Designing a minibinder against a gammaproteobacterial cold-shock domain

The binder covers a β-sheet face of a cold-shock domain (CSD) protein from unclassified Gammaproteobacteria. This surface has an aromatic centre, with mostly charged loops around it.

Target sequence: MQHELEEGQTQGTVKWFSDKKGFGFICADEYEGDIFVHHKDIVGKGFRKLLVGQQVSFVAIDGDRGVQASEVRILA

Starting binder, 88 residues: SRLVRRLRRLLRRLKRSRSRRRQRRYIRRIIRGGRDYDRFVERYGAEAVPKETREALEDIYRDFSIFYQNNFKNDNPELHAEFMRLLQ

The two are predicted to dock like this:
Amino acid sequence: MQHELEEGQTQGTVKWFSDKKGFGFICADEYEGDIFVHHKDIVGKGFRKLLVGQQVSFVAIDGDRGVQASEVRILA
Amino acid sequence: SRLVRRLRRLLRRLKRSRSRRRQRRYIRRIIRGGRDYDRFVERYGAEAVPKETREALEDIYRDFSIFYQNNFKNDNPELHAEFMRLLQ
């Protein structure tokens, strides 16, 4: 199934996510390293968490600690 | 807080070190600090820790985890298992 991405968005796969600590990492073909994601950057209400292997869209931000994900959405 | 200052110092030393053996020692000490903190919170509740201290520790462990993931995830399987146990 192909997901359409808005401009500036990247598709990736959740590598792992810690519910306890509220963060994790995503991998994507466009990026050599793992991409940090914080639970506050997951779009939506309720439990903002991710599961290993989920496909997500996100906006990559180049921060002082490396590339980080923002506007993270779980893809169907 | 003494824990926050100690962990910040350890993280700075980790980032500056060029010795893998020394880096692994710093990593284990930071991991231990996080496990000790988690046990404290489990026993006494998060409200027993000042808000500023909780926020500083969250920032330290985010920064530590990013550094670890980018530089050490494939360094030593046993160390990686320790890291993952801290974050699960």

The target's aromatic residues here are Trp16, Phe23, Phe25 and Phe36, and its loops supply Lys20, Lys21, Asp34 and Arg65. The binder meets them with helices 2, 3 and 4. All structures and effects on binding described here come from computation, not experiment. Each design mutates the best binder so far, called the reference, and is compared with it.

1. The Y61L variant will presumably show stronger binding than the starting design. Tyr61, on binder helix 3, only grazes target Phe23, whereas leucine packs against both Phe23 and Lys21. Although binder Leu87 loses its contact with Lys21, the smaller side chain at 61 seems to fit this edge better. This design becomes the reference.

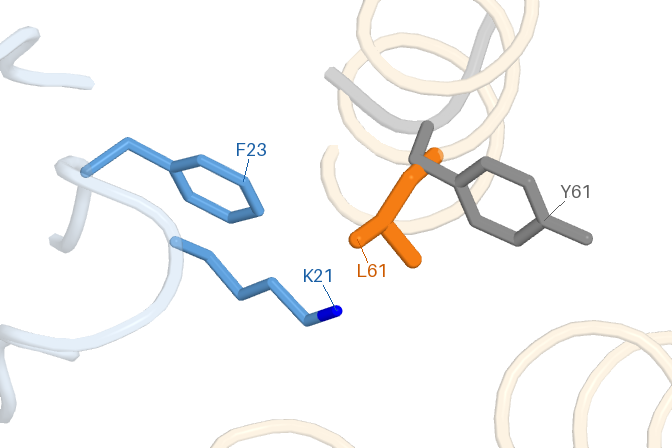
Y61L beside target Lys21 and Phe23, with the old side chain gray, the new one orange and target residues blue. These views use one predicted model apiece and draw its polar contacts as dashes; some don't hold up in repeat predictions, and the text doesn't count them.

2. Computationally, the binder carrying F83D binds very unfavorably compared with the reference. Phe83, on helix 4, rests against target Trp16, and the variant yields no reliable model of the complex. A short, charged side chain is probably a poor partner for the indole ring.

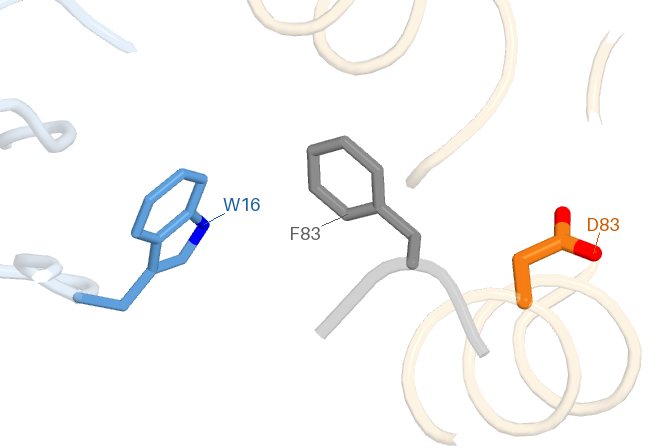
F83D laid onto the earlier design's pose, with target Trp16.

3. Here R62S+L87V greatly raises predicted binding. Serine keeps helix 3 in contact with target Phe36 while removing a positive charge close to target Arg65. On helix 4, valine preserves the packing on target Trp16 and Phe23 and the backbone hydrogen bond to Ser18, and binder Leu86 gains a backbone hydrogen bond to target Lys20. Relief of repulsion is a plausible contributor, but neither mutation is tested alone. Both enter the reference.

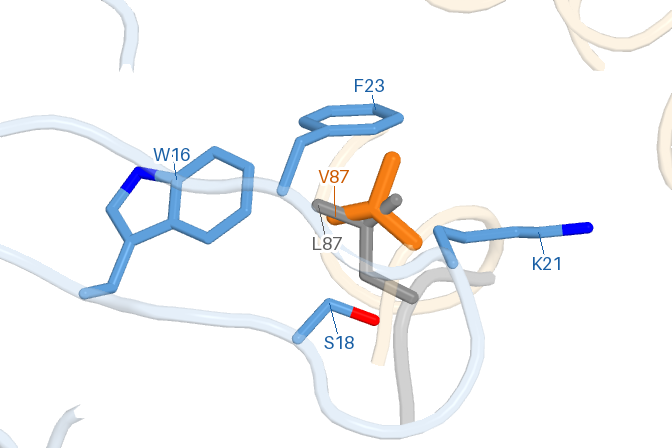
L87V with target Trp16, Ser18, Lys21 and Phe23.

4. Within the binder, the Q69V+Q88N change decreases its expected affinity for the target. Gln69, on helix 3, hydrogen-bonds to target Trp16 and Asp34. Valine still packs on Phe25 and Asp34 but loses both bonds and the Trp16 contact. The terminal residue 88 is marginal in either form. Elsewhere, binder Leu61 loses its packing while Glu58 and Leu86 gain contacts, so no single cause stands out.

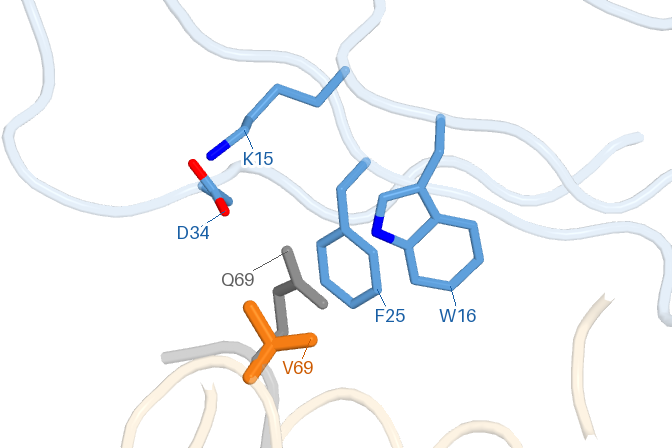
Q69V with target Lys15, Trp16, Phe25 and Asp34.

5. The I66L+L86V variant will presumably bind far more weakly than the reference. Binder Ile66 sits among target Phe25, Phe36 and Arg65, and Leu86 bonds to target Lys20 through its backbone. The variant cannot be placed with confidence. Both mutations alter side-chain branching, and either could disturb the fit.

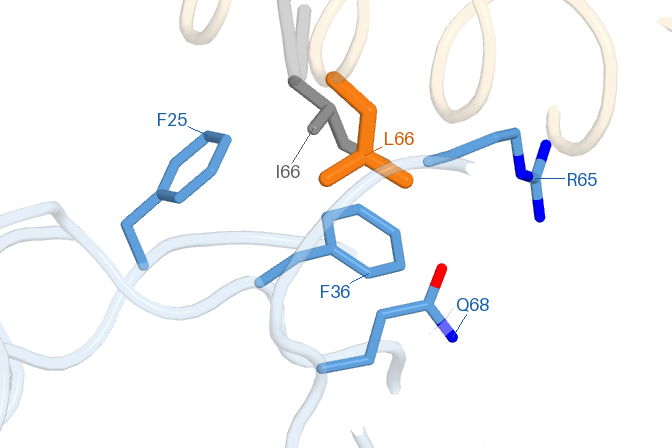
I66L with target Phe25, Phe36, Arg65 and Gln68.

6. In the calculations, D59L+F83K compares very unfavorably with the reference. It removes the carboxylate that pairs helix 3 with target Arg65 and replaces the ring beside target Trp16 with a charged chain. No dependable binding mode emerges. The result is consistent with position 83 disfavoring charge, though the two mutations cannot be separated.

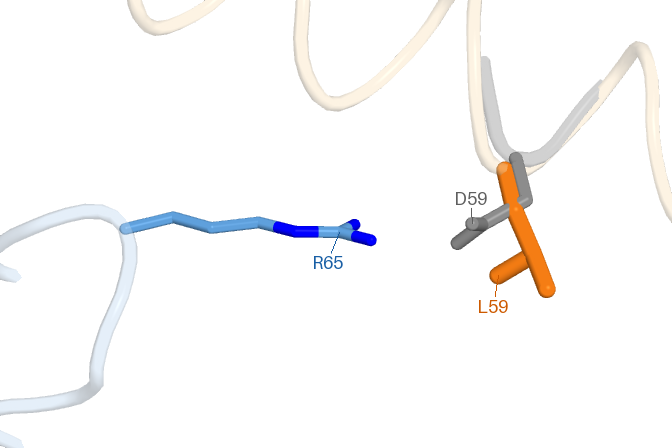
D59L laid onto the earlier design's pose, with target Arg65.

7. Here I66V+K73P sharply lowers predicted binding. Valine keeps the same target partners as Ile66. Lys73 forms a salt bridge with target Asp34, close to the like-charged Lys15, whereas proline makes no lasting contact. Binder Leu61 also loses target Phe23, and Gln69 its hydrogen bond to target Trp16. Proline may distort helix 3, although the smaller valine could contribute too.

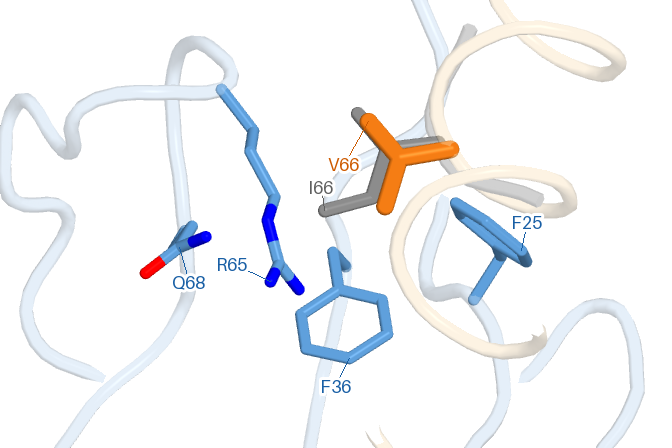
I66V with target Phe25, Phe36, Arg65 and Gln68.

8. The D38F+L86I change greatly decreases the binder's computed affinity. Asp38, on binder helix 2, forms salt bridges with target Lys20 and Lys21, which phenylalanine cannot do. Isoleucine adds a β-branched side chain where helix 4 meets Lys20. With the complex too uncertain to interpret, lost charge pairing is only a candidate explanation.

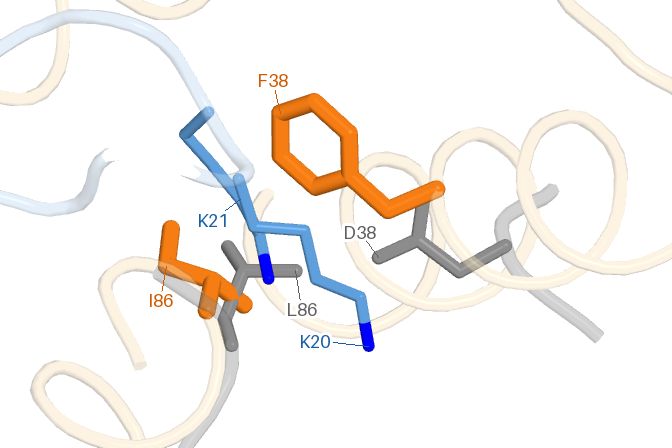
D38F+L86I with target Lys20 and Lys21.

9. The I66L+N70H variant is expected to bind much more weakly than the reference. Besides reshaping the side chain against target Phe25 and Phe36, it replaces binder Asn70, which hydrogen-bonds to the backbone of target Asp34, with a bulkier ring. No trustworthy pose results. I66L is shared with design 5, which casts suspicion on it without isolating it.

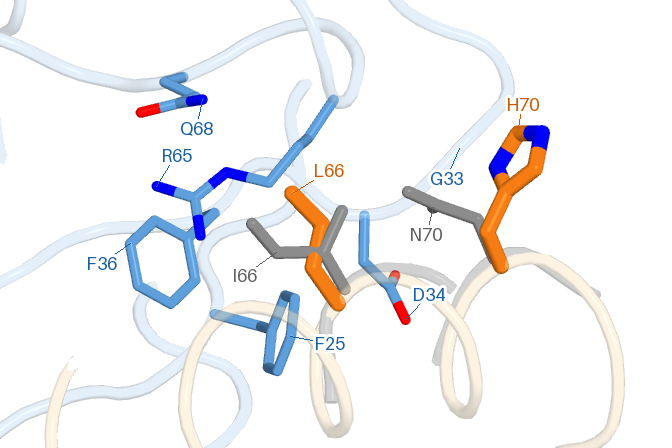
I66L+N70H with target Phe25, Gly33, Asp34, Phe36, Arg65 and Gln68.

10. Computationally, the binder carrying D38N+D63S fares far worse than the reference. Asn38 offers a hydrogen bond to target Lys21 in place of the salt bridges to both lysines. Ser63 scarcely reaches target Arg65, with which Asp63 packs and pairs. Binder Leu86 also loses its bond to target Lys20. Neutral polar groups apparently cannot replace both carboxylates at once.

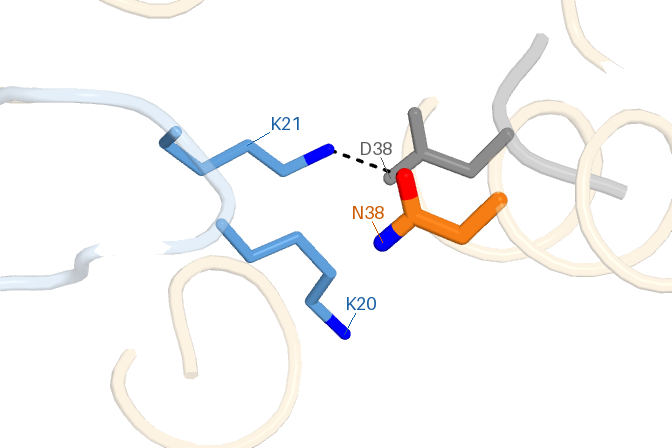
D38N with target Lys20 and Lys21.

11. Here S62I+F72M raises predicted binding. Ser62 packs only on target Phe36, while isoleucine also reaches Phe23 and Arg65, adding nonpolar bulk without restoring the original positive charge. Position 72, also on helix 3, has no steady target contact before or after. The contacts point to Ile62, though an indirect effect of Met72 remains possible. Both mutations join the reference.

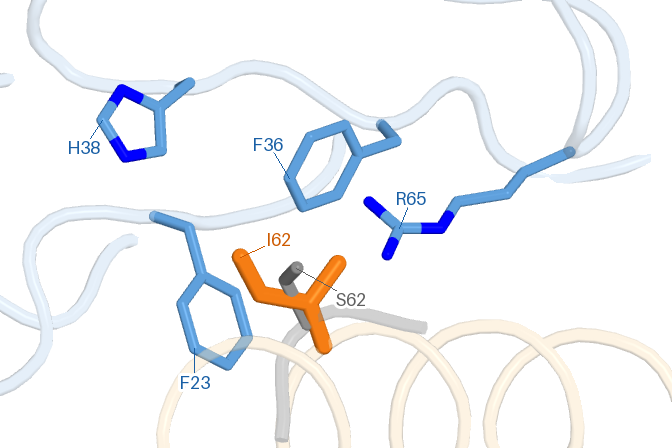
S62I with target Phe23, Phe36, His38 and Arg65.

12. Within the binder, F83L+Q88K decreases modelled affinity. Leucine fails to keep the contact that Phe83 makes with target Trp16, and binder Gln69 and Asn70 lose contacts with target Asp34. The gains, including a backbone hydrogen bond from binder Lys88 to target Lys20, do not compensate. Position 83 may need a large ring, not merely a hydrophobic side chain.

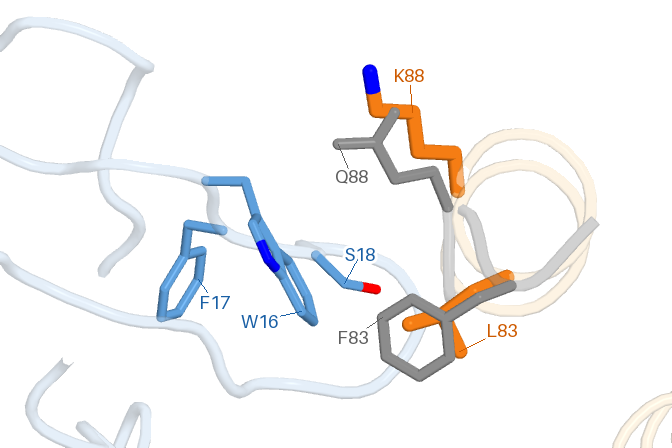
F83L+Q88K with target Trp16, Phe17 and Ser18.

13. The M84F variant will presumably show binding on par with the reference. Methionine and phenylalanine both pack on target Trp16 from helix 4, so either large nonpolar group seems adequate. The reference keeps Met84.

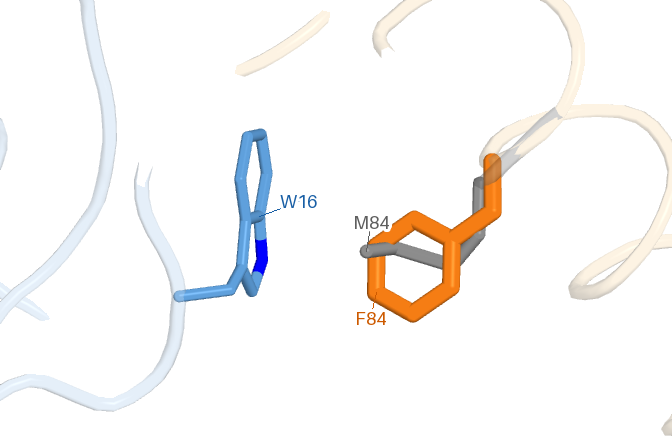
M84F with target Trp16.

14. Computationally, the binder carrying D59E+Q69D binds comparably to the reference. Glu59 loses the salt bridge to target Arg65. Asp69 gives up the hydrogen bonds to target Trp16 and Asp34 and sits near the latter's negative charge. Binder Glu58 gains a hydrogen bond to target His38, but other contacts disappear. The contacts do not explain this tie, which cautions against blaming design 4 on lost hydrogen bonds alone. The reference stands.

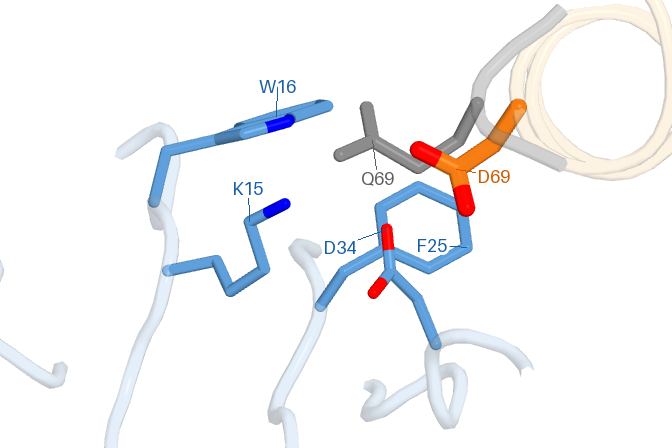
Q69D with target Lys15, Trp16, Phe25 and Asp34.

15. Here K73I+L86H keeps predicted binding steady, and neither mutation is adopted. Ile73 gives up the salt bridge to target Asp34 but also the repulsion from Lys15, and these may cancel. Position 86 only brushes the target's lysine loop in either form. The loss in design 7 therefore probably involves more than the salt bridge.

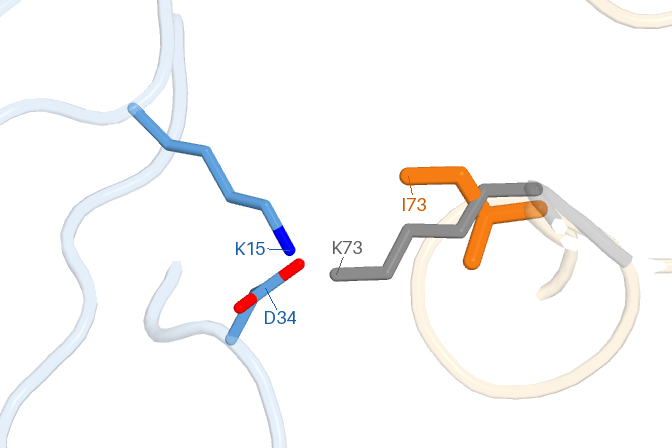
K73I with target Lys15 and Asp34.

16. The I66L+Q69I change greatly decreases expected affinity. Leu66 keeps target Phe36 and Arg65 but exchanges Phe25 for Gln68. Ile69 loses target Trp16 and both hydrogen bonds. Binder Asp59, Ile62 and Ser65 also lose contacts, suggesting that helix 3 sits less well on the sheet.

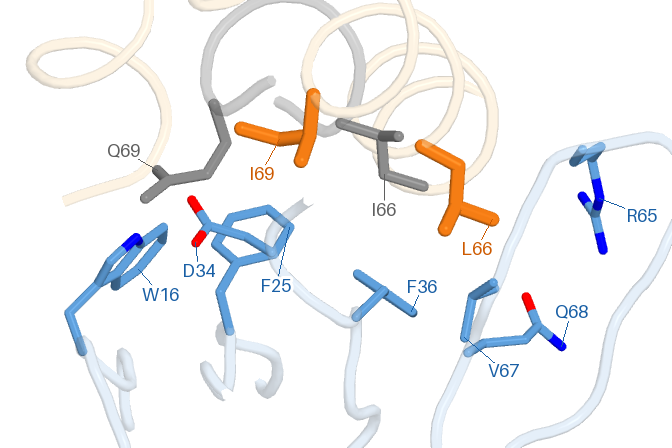
I66L+Q69I with target Trp16, Phe25, Asp34, Phe36, Arg65, Val67 and Gln68.

The best binder is design 11, which carries Y61L, R62I, F72M and L87V relative to the start. It is predicted to bind far better than the start, with a confidently modelled interface.

Final sequence: SRLVRRLRRLLRRLKRSRSRRRQRRYIRRIIRGGRDYDRFVERYGAEAVPKETREALEDILIDFSIFYQNNMKNDNPELHAEFMRLVQ

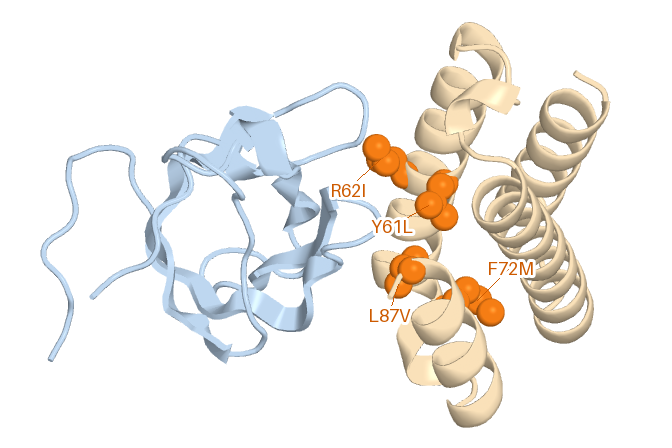
The final complex, with the target pale blue, the binder pale orange and side chains that differ from the start as orange spheres.

The predictions favor nonpolar packing across the target's aromatic centre. On binder helix 3, this means Leu61 against Phe23 and Lys21, Ile62 against Phe23 and Phe36, and Ile66 against Phe25 and Phe36. On helix 4, Phe83, a large nonpolar residue at 84 and Val87 cover target Trp16. Around the rim, the predictions favor binder Asp38 facing the target's Lys20 and Lys21, and binder Asp63 facing its Arg65. Binder Gln69 and Asn70 supply hydrogen bonds to target Asp34, though these and the salt bridges from binder Asp59 and Lys73 can be lost in some combinations without predicted cost.

The clearest thing to avoid is aspartate at binder position 83. Evidence from paired mutations also argues against other replacements of Phe83, any tested replacement of Ile66, arginine at 62, branched nonpolar residues at 69, proline at 73, and removing the charges at 38 and 63 together.